The starting antibody Fv sat across a largely loop-shaped stretch of its target, a phage protein from Slashvirus. Structures and changes in binding all came from computational prediction, and none was measured in the laboratory.

Target: MRMINMKTIIDTIKEETKTFIAVNGHKPDTVALGAIQRQAIKEYLKTCTFTSDKMLESNVICGLKIVEAITPDQVSVYKELW

Starting design: VH: EVKLHQSGAELVNPGASVKISCKAPGYTSTDYFIEWVKQRPGHGLEWIGEIYLKNGNTNYNEKFKDKATFTADTSSNTAYMQLSSLTSDDSAVYYCAKTPDSYWGQGTTVTVSS VL: DIELTQSPSSMYASLGERVTITCKASQDIFNFLNWFQQKPGKSPKTLIYHADLLDDGVPSRFSGSGSGQDYSLIISSLEFEDMGIYYCLQNFDLPATFGGGTKLELK

Predicted starting complex, target first:
């Protein structure tokens, strides 16, 4: 399995957020991440200086709520409605 | 409750070395980092670097890589920071802190005599 | 290195006053920002992580907000025990860096 760089994931979320705002006129609140991406993010968060167990359990990255995506390498942002 | 205990204050001559200890008594896991932080009047807080207790892996702030060396003794849950070639700029309070959940040591004052 | 600029560097405020302290990053740090409190003679203590997540045991009068490069710590109603120095820290990229601190003094 190919290891996904955390900076690449952050850059992808940043670009998806930028595109989302340009199309929709408002910020997203959620990111759908595939299993590969979710695992990489959890491993990264464990190594963040001065992190907390509360952060590790919160399923949040870049101010976005993380939800599971079916496609293993998916990165998709959106705003949850109802 | 996890508390970090640091070794006592040090008064040292310029050019000498000092080794500060940071111990987590009663904590049995090694799955954590020890962060090292310098506090000097007028300079706020500076991150020196970190060591992962379980395997000894380190990350140094480039500013301190020729000044500080981190080691750990996993059997005693103790991390160490050695400061070398001391000058007056090294006089400070040095903290250790645990990641995750930032429990901090009480600080170790290092004073480098002129 | 990512620079954090805190404002103000010091301030006076009265009991019960709403206090806002700001931290501006030299680049987007994607909410990877913590706030610490250091009371006189004590070690630092975490208040907030990831811009707006309150640490356990921290009074609810403390809150954080912001995104991108601009972040704030808010004390809704100042209490005597809140006197001290407040620091922001970014943990988005190594080396981790602190803001210059904000000294909060009671009027």
């Amino acid at each position: 399995m190919r290891m996904i760089n955390m900076k690449t994931i952050i850059d992808t979320i940043k670009e998806e957020t930028k595109t989302f705002i340009a199309v929709n006129g408002h910020k997203p609140d959620t990111v759908a991440l595939g299993a590969i991406q979710r695992q990489a993010i959890k491993e990264y968060l464990k190594t963040c200086t001065f992190t907390s167990d509360k952060m590790l359990e919160s399923n949040v990255i870049c101010g976005l709520k993380i939800v599971e995506a079916i496609t293993p390498d998916q990165v998709s942002v959106y705003k949850e409605l109802w | 409750e996890v508390k970090l205990h640091q070794s006592g204050a040090e008064l040292v001559n310029p050019g000498a070395s000092v080794k500060i200890s940071c111990k987590a008594p009663g904590y049995t896991s090694t799955d954590y980092f020890i962060e090292w932080v310098k506090q000097r009047p007028g300079h706020g807080l500076e991150w020196i670097g970190e060591i992962y207790l379980k395997n000894g892996n380190t990350n140094y702030n480039e500013k301190f890589k020729d000044k500080a060396t981190f080691t750990a003794d996993t059997s005693s849950n103790t991390a160490y920071m050695q400061l070398s070639s001391l000058t007056s700029d090294d006089s400070a309070v040095y903290y250790c802190a645990k990641t995750p959940d930032s429990y901090w040591g009480q600080g170790t004052t290092v004073t480098v005599s002129s | 290195d990512i620079e954090l600029t805190q404002s103000p560097s010091s301030m006076y405020a009265s009991l019960g006053e709403r206090v806002t302290i700001t931290c501006k990053a030299s680049q987007d740090i994607f909410n990877f920002l913590n706030w610490f409190q250091q009371k006189p003679g004590k070690s630092p203590k975490t208040l907030i992580y990831h811009a707006d997540l309150l640490d356990d045991g921290v009074p609810s009068r403390f809150s954080g907000s912001g995104s991108g490069q601009d972040y704030s710590l808010i004390i809704s109603s100042l209490e005597f025990e809140d006197m001290g120095i407040y620091y922001c820290l970014q943990n988005f990229d190594l080396p981790a860096t602190f803001g210059g601190g904000t000294k909060l003094e009671l009027k």

Residues are numbered sequentially along each chain, not by an antibody convention. Target F50 lay between the variable domains, against heavy-chain E35 and W104 and light-chain F36, L89 and F98. Heavy-chain T99 and D101 and light-chain N34 and N91 hydrogen-bonded to the target backbone from T49 to D53. Light-chain F30, F32 and F92 covered a neighbouring surface that included target I10, Y44, L45 and I61.

## Candidate 1

Heavy-chain L53F changed a CDR-H2 residue with no stable target contact, and heavy-chain S102A a CDR-H3 residue that grazed target F50. With both mutations, the binder was predicted to grip the target about as well as before. F53 made no stable contact and A102 only brushed target F50 and T51, so both positions seemed peripheral, although heavy-chain V37 and A97 now met F50. The starting design remained the current lead.

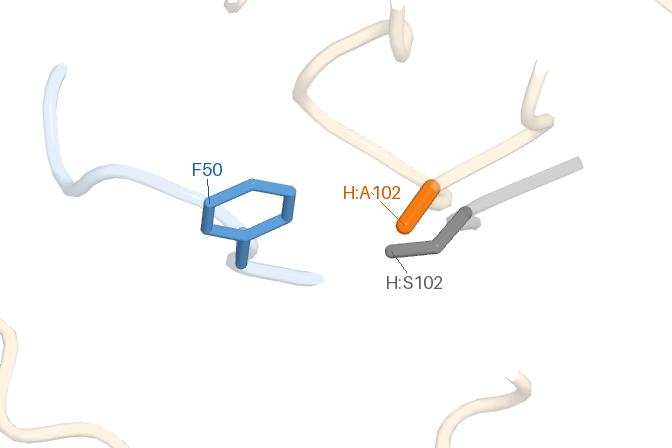
Heavy-chain S102A is shown near target F50, with the old side chain in gray, the new one in orange and the target in blue. Each close-up shows one of several predicted models, with close polar atoms joined by dashes; the description keeps to bonds found in a majority of the models.

## Candidate 2

Heavy-chain F33Y altered a CDR-H1 ring resting on target T47, and light-chain N34Y replaced a CDR-L1 residue hydrogen-bonded to the backbone of target F50. The pair boosted predicted binding and became the current lead.

Y33 kept the T47 contact, while Y34 lay against target F50 and T51 and hydrogen-bonded to the S52 backbone. Heavy-chain V37 and A97 met F50, heavy-chain P100 shifted from target T51 and S52 to L56, and heavy-chain D101 lost its bond to the D53 backbone. The longer reach of Y34 may have helped, but its effect was not isolated.

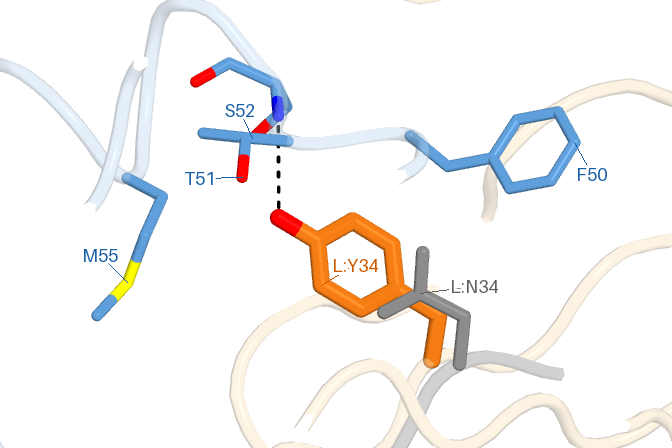
Light-chain N34Y is shown with target F50, T51, S52 and M55.

## Candidate 3

Light-chain D56S changed a CDR-L2 residue that formed a salt bridge with target K54, and light-chain L89F enlarged a CDR-L3 residue touching target F50. With these in place, predicted binding fell sharply, and both were discarded. The complex could not be modelled reliably. Serine cannot form the salt bridge and phenylalanine might crowd F50, so either could have been responsible.

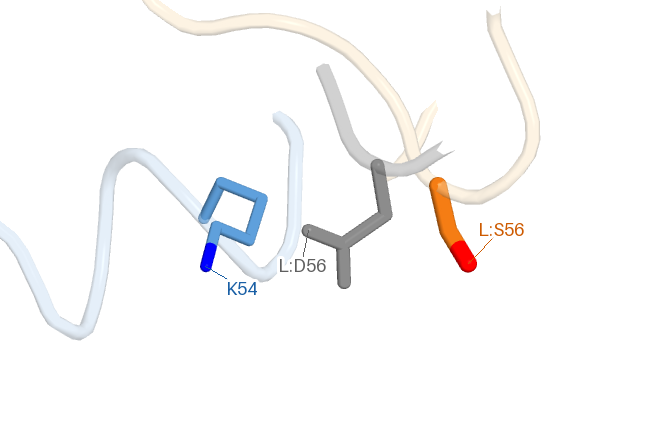
Light-chain D56S is shown near target K54, with the variant laid onto the earlier design's pose.

## Candidate 4

Heavy-chain P100Q replaced the CDR-H3 proline against target L56. Light-chain N91Y replaced a CDR-L3 residue that touched target T49 and hydrogen-bonded to its backbone. The predicted outcome for target engagement was a large loss, and the current lead stood. No dependable pose emerged, but a loosened CDR-H3 or a ring too bulky for the space beside T49 were plausible causes.

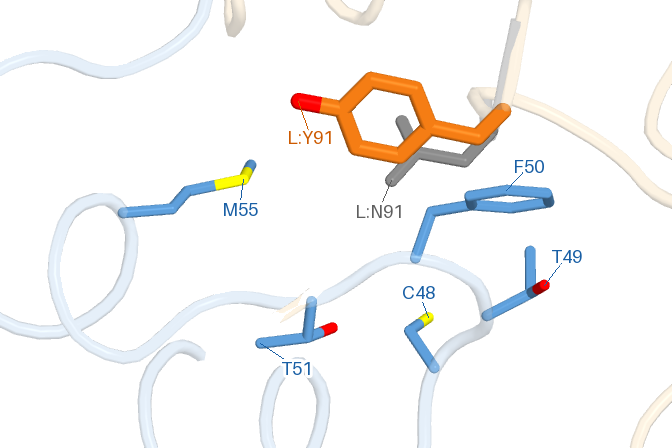
Light-chain N91Y is shown with target C48, T49, F50, T51 and M55.

## Candidate 5

Heavy-chain P100S was paired with light-chain L89P, changing residues that contacted target L56 and F50, respectively. The candidate was likely a poorer binder than the current lead and was dropped.

S100 made a backbone-to-backbone hydrogen bond with target D53, and light-chain Y34 bonded to the F50 backbone. However, P89 only skimmed F50, heavy-chain W47 lost touch with it, and heavy-chain T99 and D101 lost their bonds to the F50 and T51 backbone. The new bonds apparently did not offset a looser hold on the central loop.

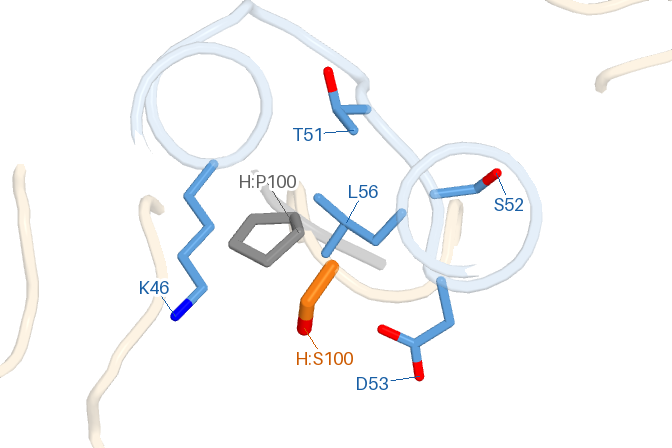
Heavy-chain P100S is shown with target K46, T51, S52, D53 and L56.

## Candidate 6

Light-chain H50N changed a CDR-L2 residue that lay against target M55, V60 and I61 and hydrogen-bonded to the backbone of C62 and G63. It came with light-chain D56S, at the salt bridge to target K54. With these mutations, the binder was predicted to grip far more weakly, and neither was kept. The pose was too uncertain to interpret. D56S had now appeared in two steep losses, which cast suspicion on it, although asparagine might also cover less surface than histidine.

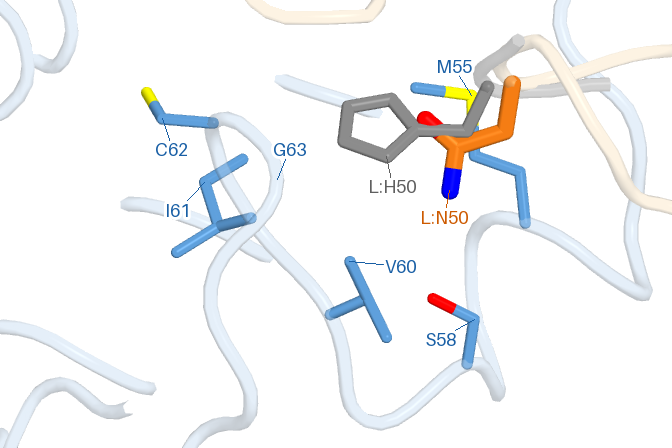
Light-chain H50N is shown with target M55, S58, V60, I61, C62 and G63.

## Candidate 7

Heavy-chain E50D shortened a CDR-H2 residue that grazed target T47 and T49, and light-chain D55E lengthened a CDR-L2 residue that grazed target K54. Together they boosted predicted binding and gave the new current lead.

D50 only brushed target T49, and E55 brushed S52 and K54. Light-chain F92 gained contact with target K14, while light-chain H50 lost V60. Glutamate may carry its charge closer to K54, but these small shifts did not clearly explain the gain.

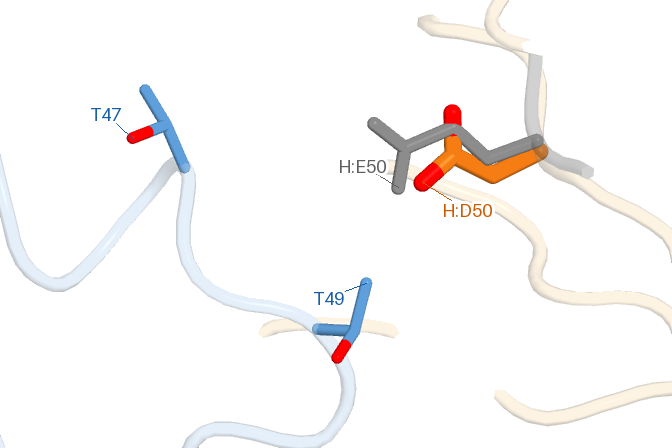
Heavy-chain E50D is shown with target T47 and T49.

## Candidate 8

Heavy-chain E35L changed a CDR-H1 residue touching target T49 and F50, and heavy-chain P100R replaced the proline against target L56. With both in place, predicted binding fell steeply, so the current lead was retained.

L35 kept its neighbours. R100 still touched L56, formed a salt bridge with target D53 and made backbone hydrogen bonds with T51 and D53. Yet heavy-chain V37 and W47 lost F50, and W47 also lost T49. An attractive charge pair at the edge seemingly could not compensate for disturbed packing at the centre.

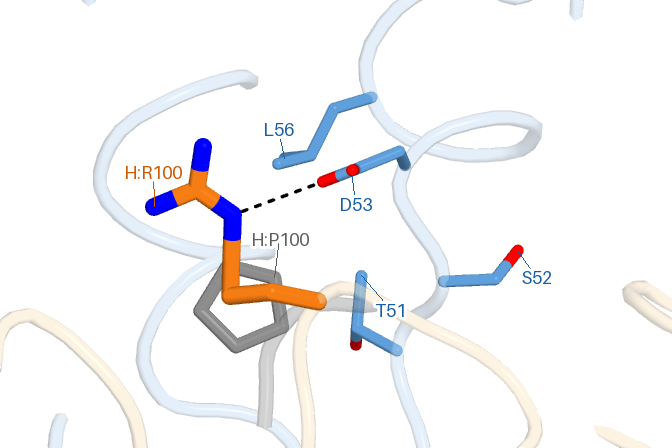
Heavy-chain P100R is shown with target T51, S52, D53 and L56.

## Candidate 9

Light-chain F30L and F32M replaced two CDR-L1 rings. F30 had touched target K14 and C62, and F32 had covered I10, Y44, L45, C48 and I61. The predicted outcome for engagement was a loss, and the mutations were not carried forward.

L30 kept C62 and made a backbone hydrogen bond with target G63, while M32 met M55, I61 and C62. Light-chain Y34 came away from target F50 and T51. The aliphatic side chains no longer reached the helical residues, suggesting that broad rings suited this largely hydrophobic surface better.

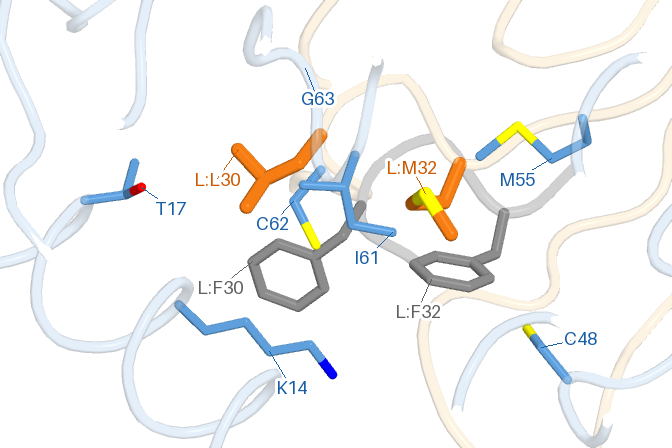
Light-chain F32M and F30L are shown with target K14, T17, C48, M55, I61, C62 and G63.

## Candidate 10

Heavy-chain D50G removed a side chain that grazed target T49. Heavy-chain D101G removed a carboxylate close to target D53, at a position whose backbone hydrogen-bonded to that of T51. This candidate was likely a better binder than the current lead and replaced it.

G50 had no stable contact, and G101 kept the T51 bond, which needs no side chain. Heavy-chain Y103 gained a hydrogen bond to target D53, and light-chain H50 regained V60, although light-chain Y34 lost F50. Relief of repulsion with D53 was a plausible cause, but D50G could also have contributed.

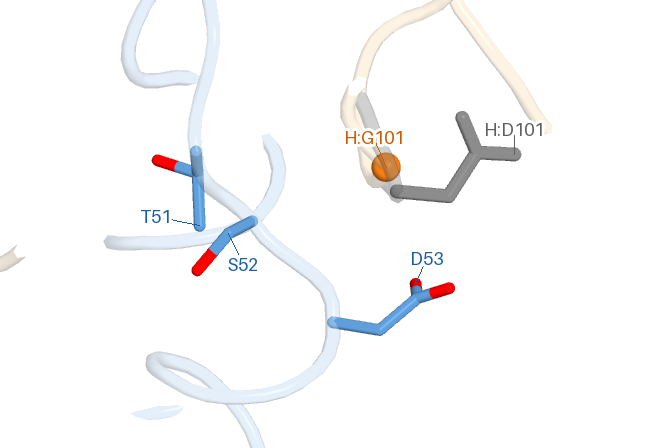
Heavy-chain D101G is shown with target T51, S52 and D53.

## Candidate 11

Light-chain N31I changed a CDR-L1 residue against target G63, and light-chain L53Q a CDR-L2 residue against target V60. With this pair, the binder was predicted to grip much less well, and the current lead stayed. No trustworthy pose was obtained. A branched side chain might fit poorly beside G63, and a polar one might be a weak partner for V60.

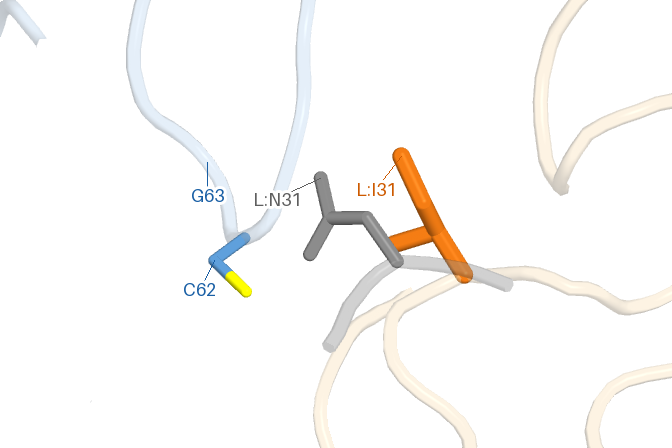
Light-chain N31I is shown with target C62 and G63.

## Candidate 12

Heavy-chain G101E changed the residue bonded to the target T51 backbone, and light-chain Y34N reverted the tyrosine bonded to the S52 backbone. The combination greatly reduced predicted binding and was set aside.

E101 kept the T51 bond but put negative charge back near target D53, and heavy-chain Y103 lost its bond to that residue. N34 bonded to the F50 backbone instead, and light-chain H50 lost target V60 and I61. Each mutation undid a feature of an earlier gain, so both may have contributed.

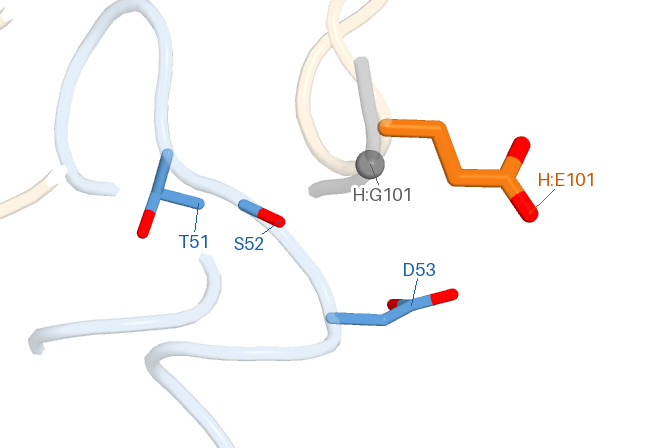
Heavy-chain G101E is shown with target T51, S52 and D53.

## Candidate 13

Heavy-chain Y33H and light-chain L89V shrank residues touching target T47 and F50, respectively. With these in place, predicted binding stayed about level, and the current lead was unchanged. Both contacts persisted, while light-chain N91 gained target C48 and heavy-chain W47 lost F50. A smaller ring and a shorter aliphatic side chain appeared adequate here.

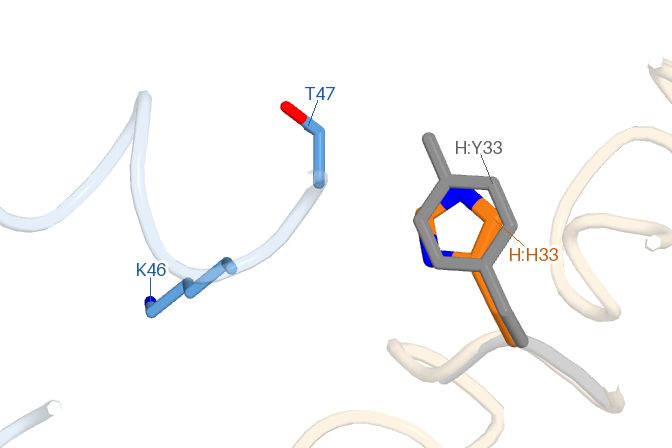
Heavy-chain Y33H is shown with target K46 and T47.

## Candidate 14

Heavy-chain T99A and light-chain Y34V replaced residues hydrogen-bonded to the backbone of target F50 and S52, respectively. The predicted outcome for engagement was a large loss, and neither was adopted.

A99 rested against target T49, and V34 merely grazed F50. Light-chain H50 and L53 also lost target V60, and light-chain E55 lost K54. Neither new side chain has a hydroxyl, so the missing bonds probably left the target loop less firmly positioned.

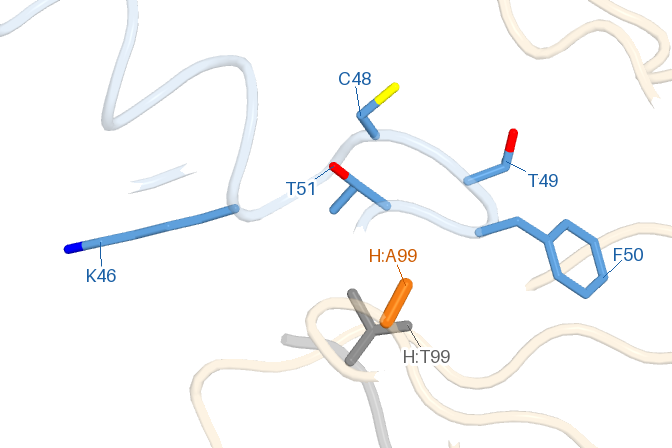
Heavy-chain T99A is shown with target K46, C48, T49, F50 and T51.

## Candidate 15

Heavy-chain Y33H, at the contact with target T47, was combined with light-chain F92Y, at a CDR-L3 ring against target K14. The candidate was likely on par with the current lead and did not displace it. H33 lightly touched target K46 and T47, and Y92 hydrogen-bonded to K14. That bond brought no evident net gain, perhaps because water competes for a lysine at the edge of an interface.

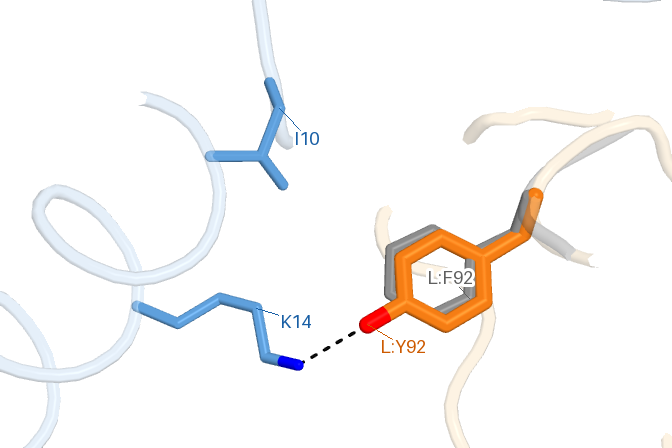
Light-chain F92Y is shown with target I10 and K14.

## Candidate 16

Light-chain Y34F and N91Y changed residues hydrogen-bonded to the backbone of target S52 and T49, respectively. With both, the binder was predicted to grip far worse, and they were rejected. The model could not place the binder with confidence. Phenylalanine lacks the hydroxyl that presumably reached S52, but N91Y had also featured in the steep loss of candidate 4, so the causes could not be separated.

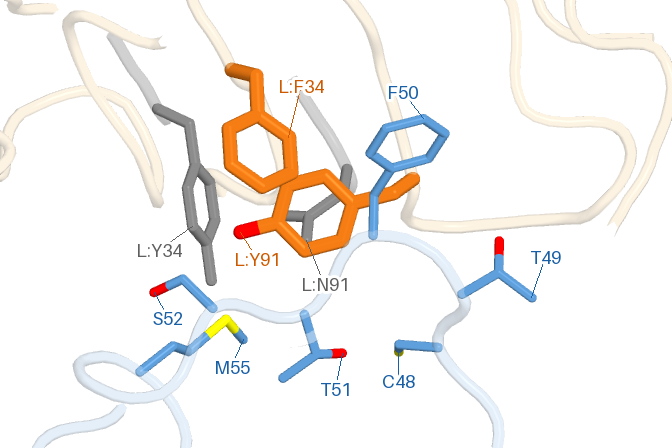
Light-chain N91Y and Y34F are shown with target C48, T49, F50, T51, S52 and M55.

## Final design and target preferences

Candidate 10 was the best design overall, carrying heavy-chain F33Y, E50G and D101G and light-chain N34Y and D55E. Its interface was modelled with confidence, and its predicted binding was far better than that of the starting design.

Final design: VH: EVKLHQSGAELVNPGASVKISCKAPGYTSTDYYIEWVKQRPGHGLEWIGGIYLKNGNTNYNEKFKDKATFTADTSSNTAYMQLSSLTSDDSAVYYCAKTPGSYWGQGTTVTVSS VL: DIELTQSPSSMYASLGERVTITCKASQDIFNFLYWFQQKPGKSPKTLIYHADLLEDGVPSRFSGSGSGQDYSLIISSLEFEDMGIYYCLQNFDLPATFGGGTKLELK

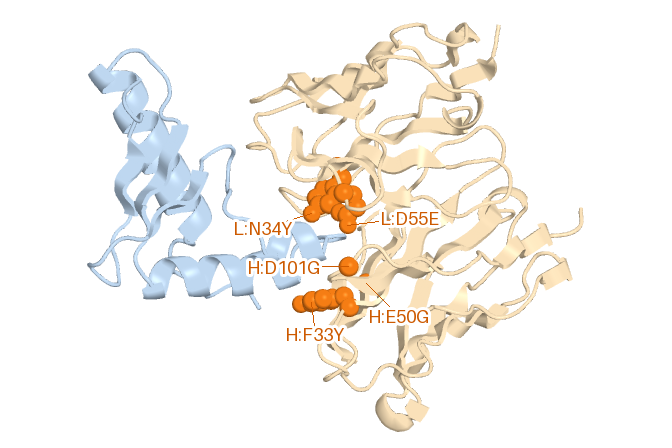
The whole final complex is shown with the target in pale blue, the binder in pale orange and the side chains that differ from the start as orange spheres.

Because mutations came in pairs, preferences at single positions remained inferences. The predictions favored a snug, mostly hydrophobic pocket for target F50, lined by heavy-chain E35, V37, W47, A97 and W104 and light-chain F36, L89 and F98. Leucine or valine served at light-chain 89, whereas phenylalanine and proline appeared only in losses. The target backbone from T49 to S52 was best held by hydrogen bonds from heavy-chain T99 and G101 and light-chain Y34 and N91.

Around this core, the predictions favored aromatic rings at light-chain 30 and 32, light-chain N31, H50 and L53 along target V60 to G63, acidic residues at light-chain 55 and 56 facing target K54, and proline at heavy-chain 100. Heavy-chain 33, 53 and 102 and light-chain 92 tolerated the substitutions tried. The predictions argued against negative charge near target D53, a bulky ring at light-chain 91, removal of the hydroxyls that bond to the target backbone, and new peripheral bonds gained at the expense of packing around F50.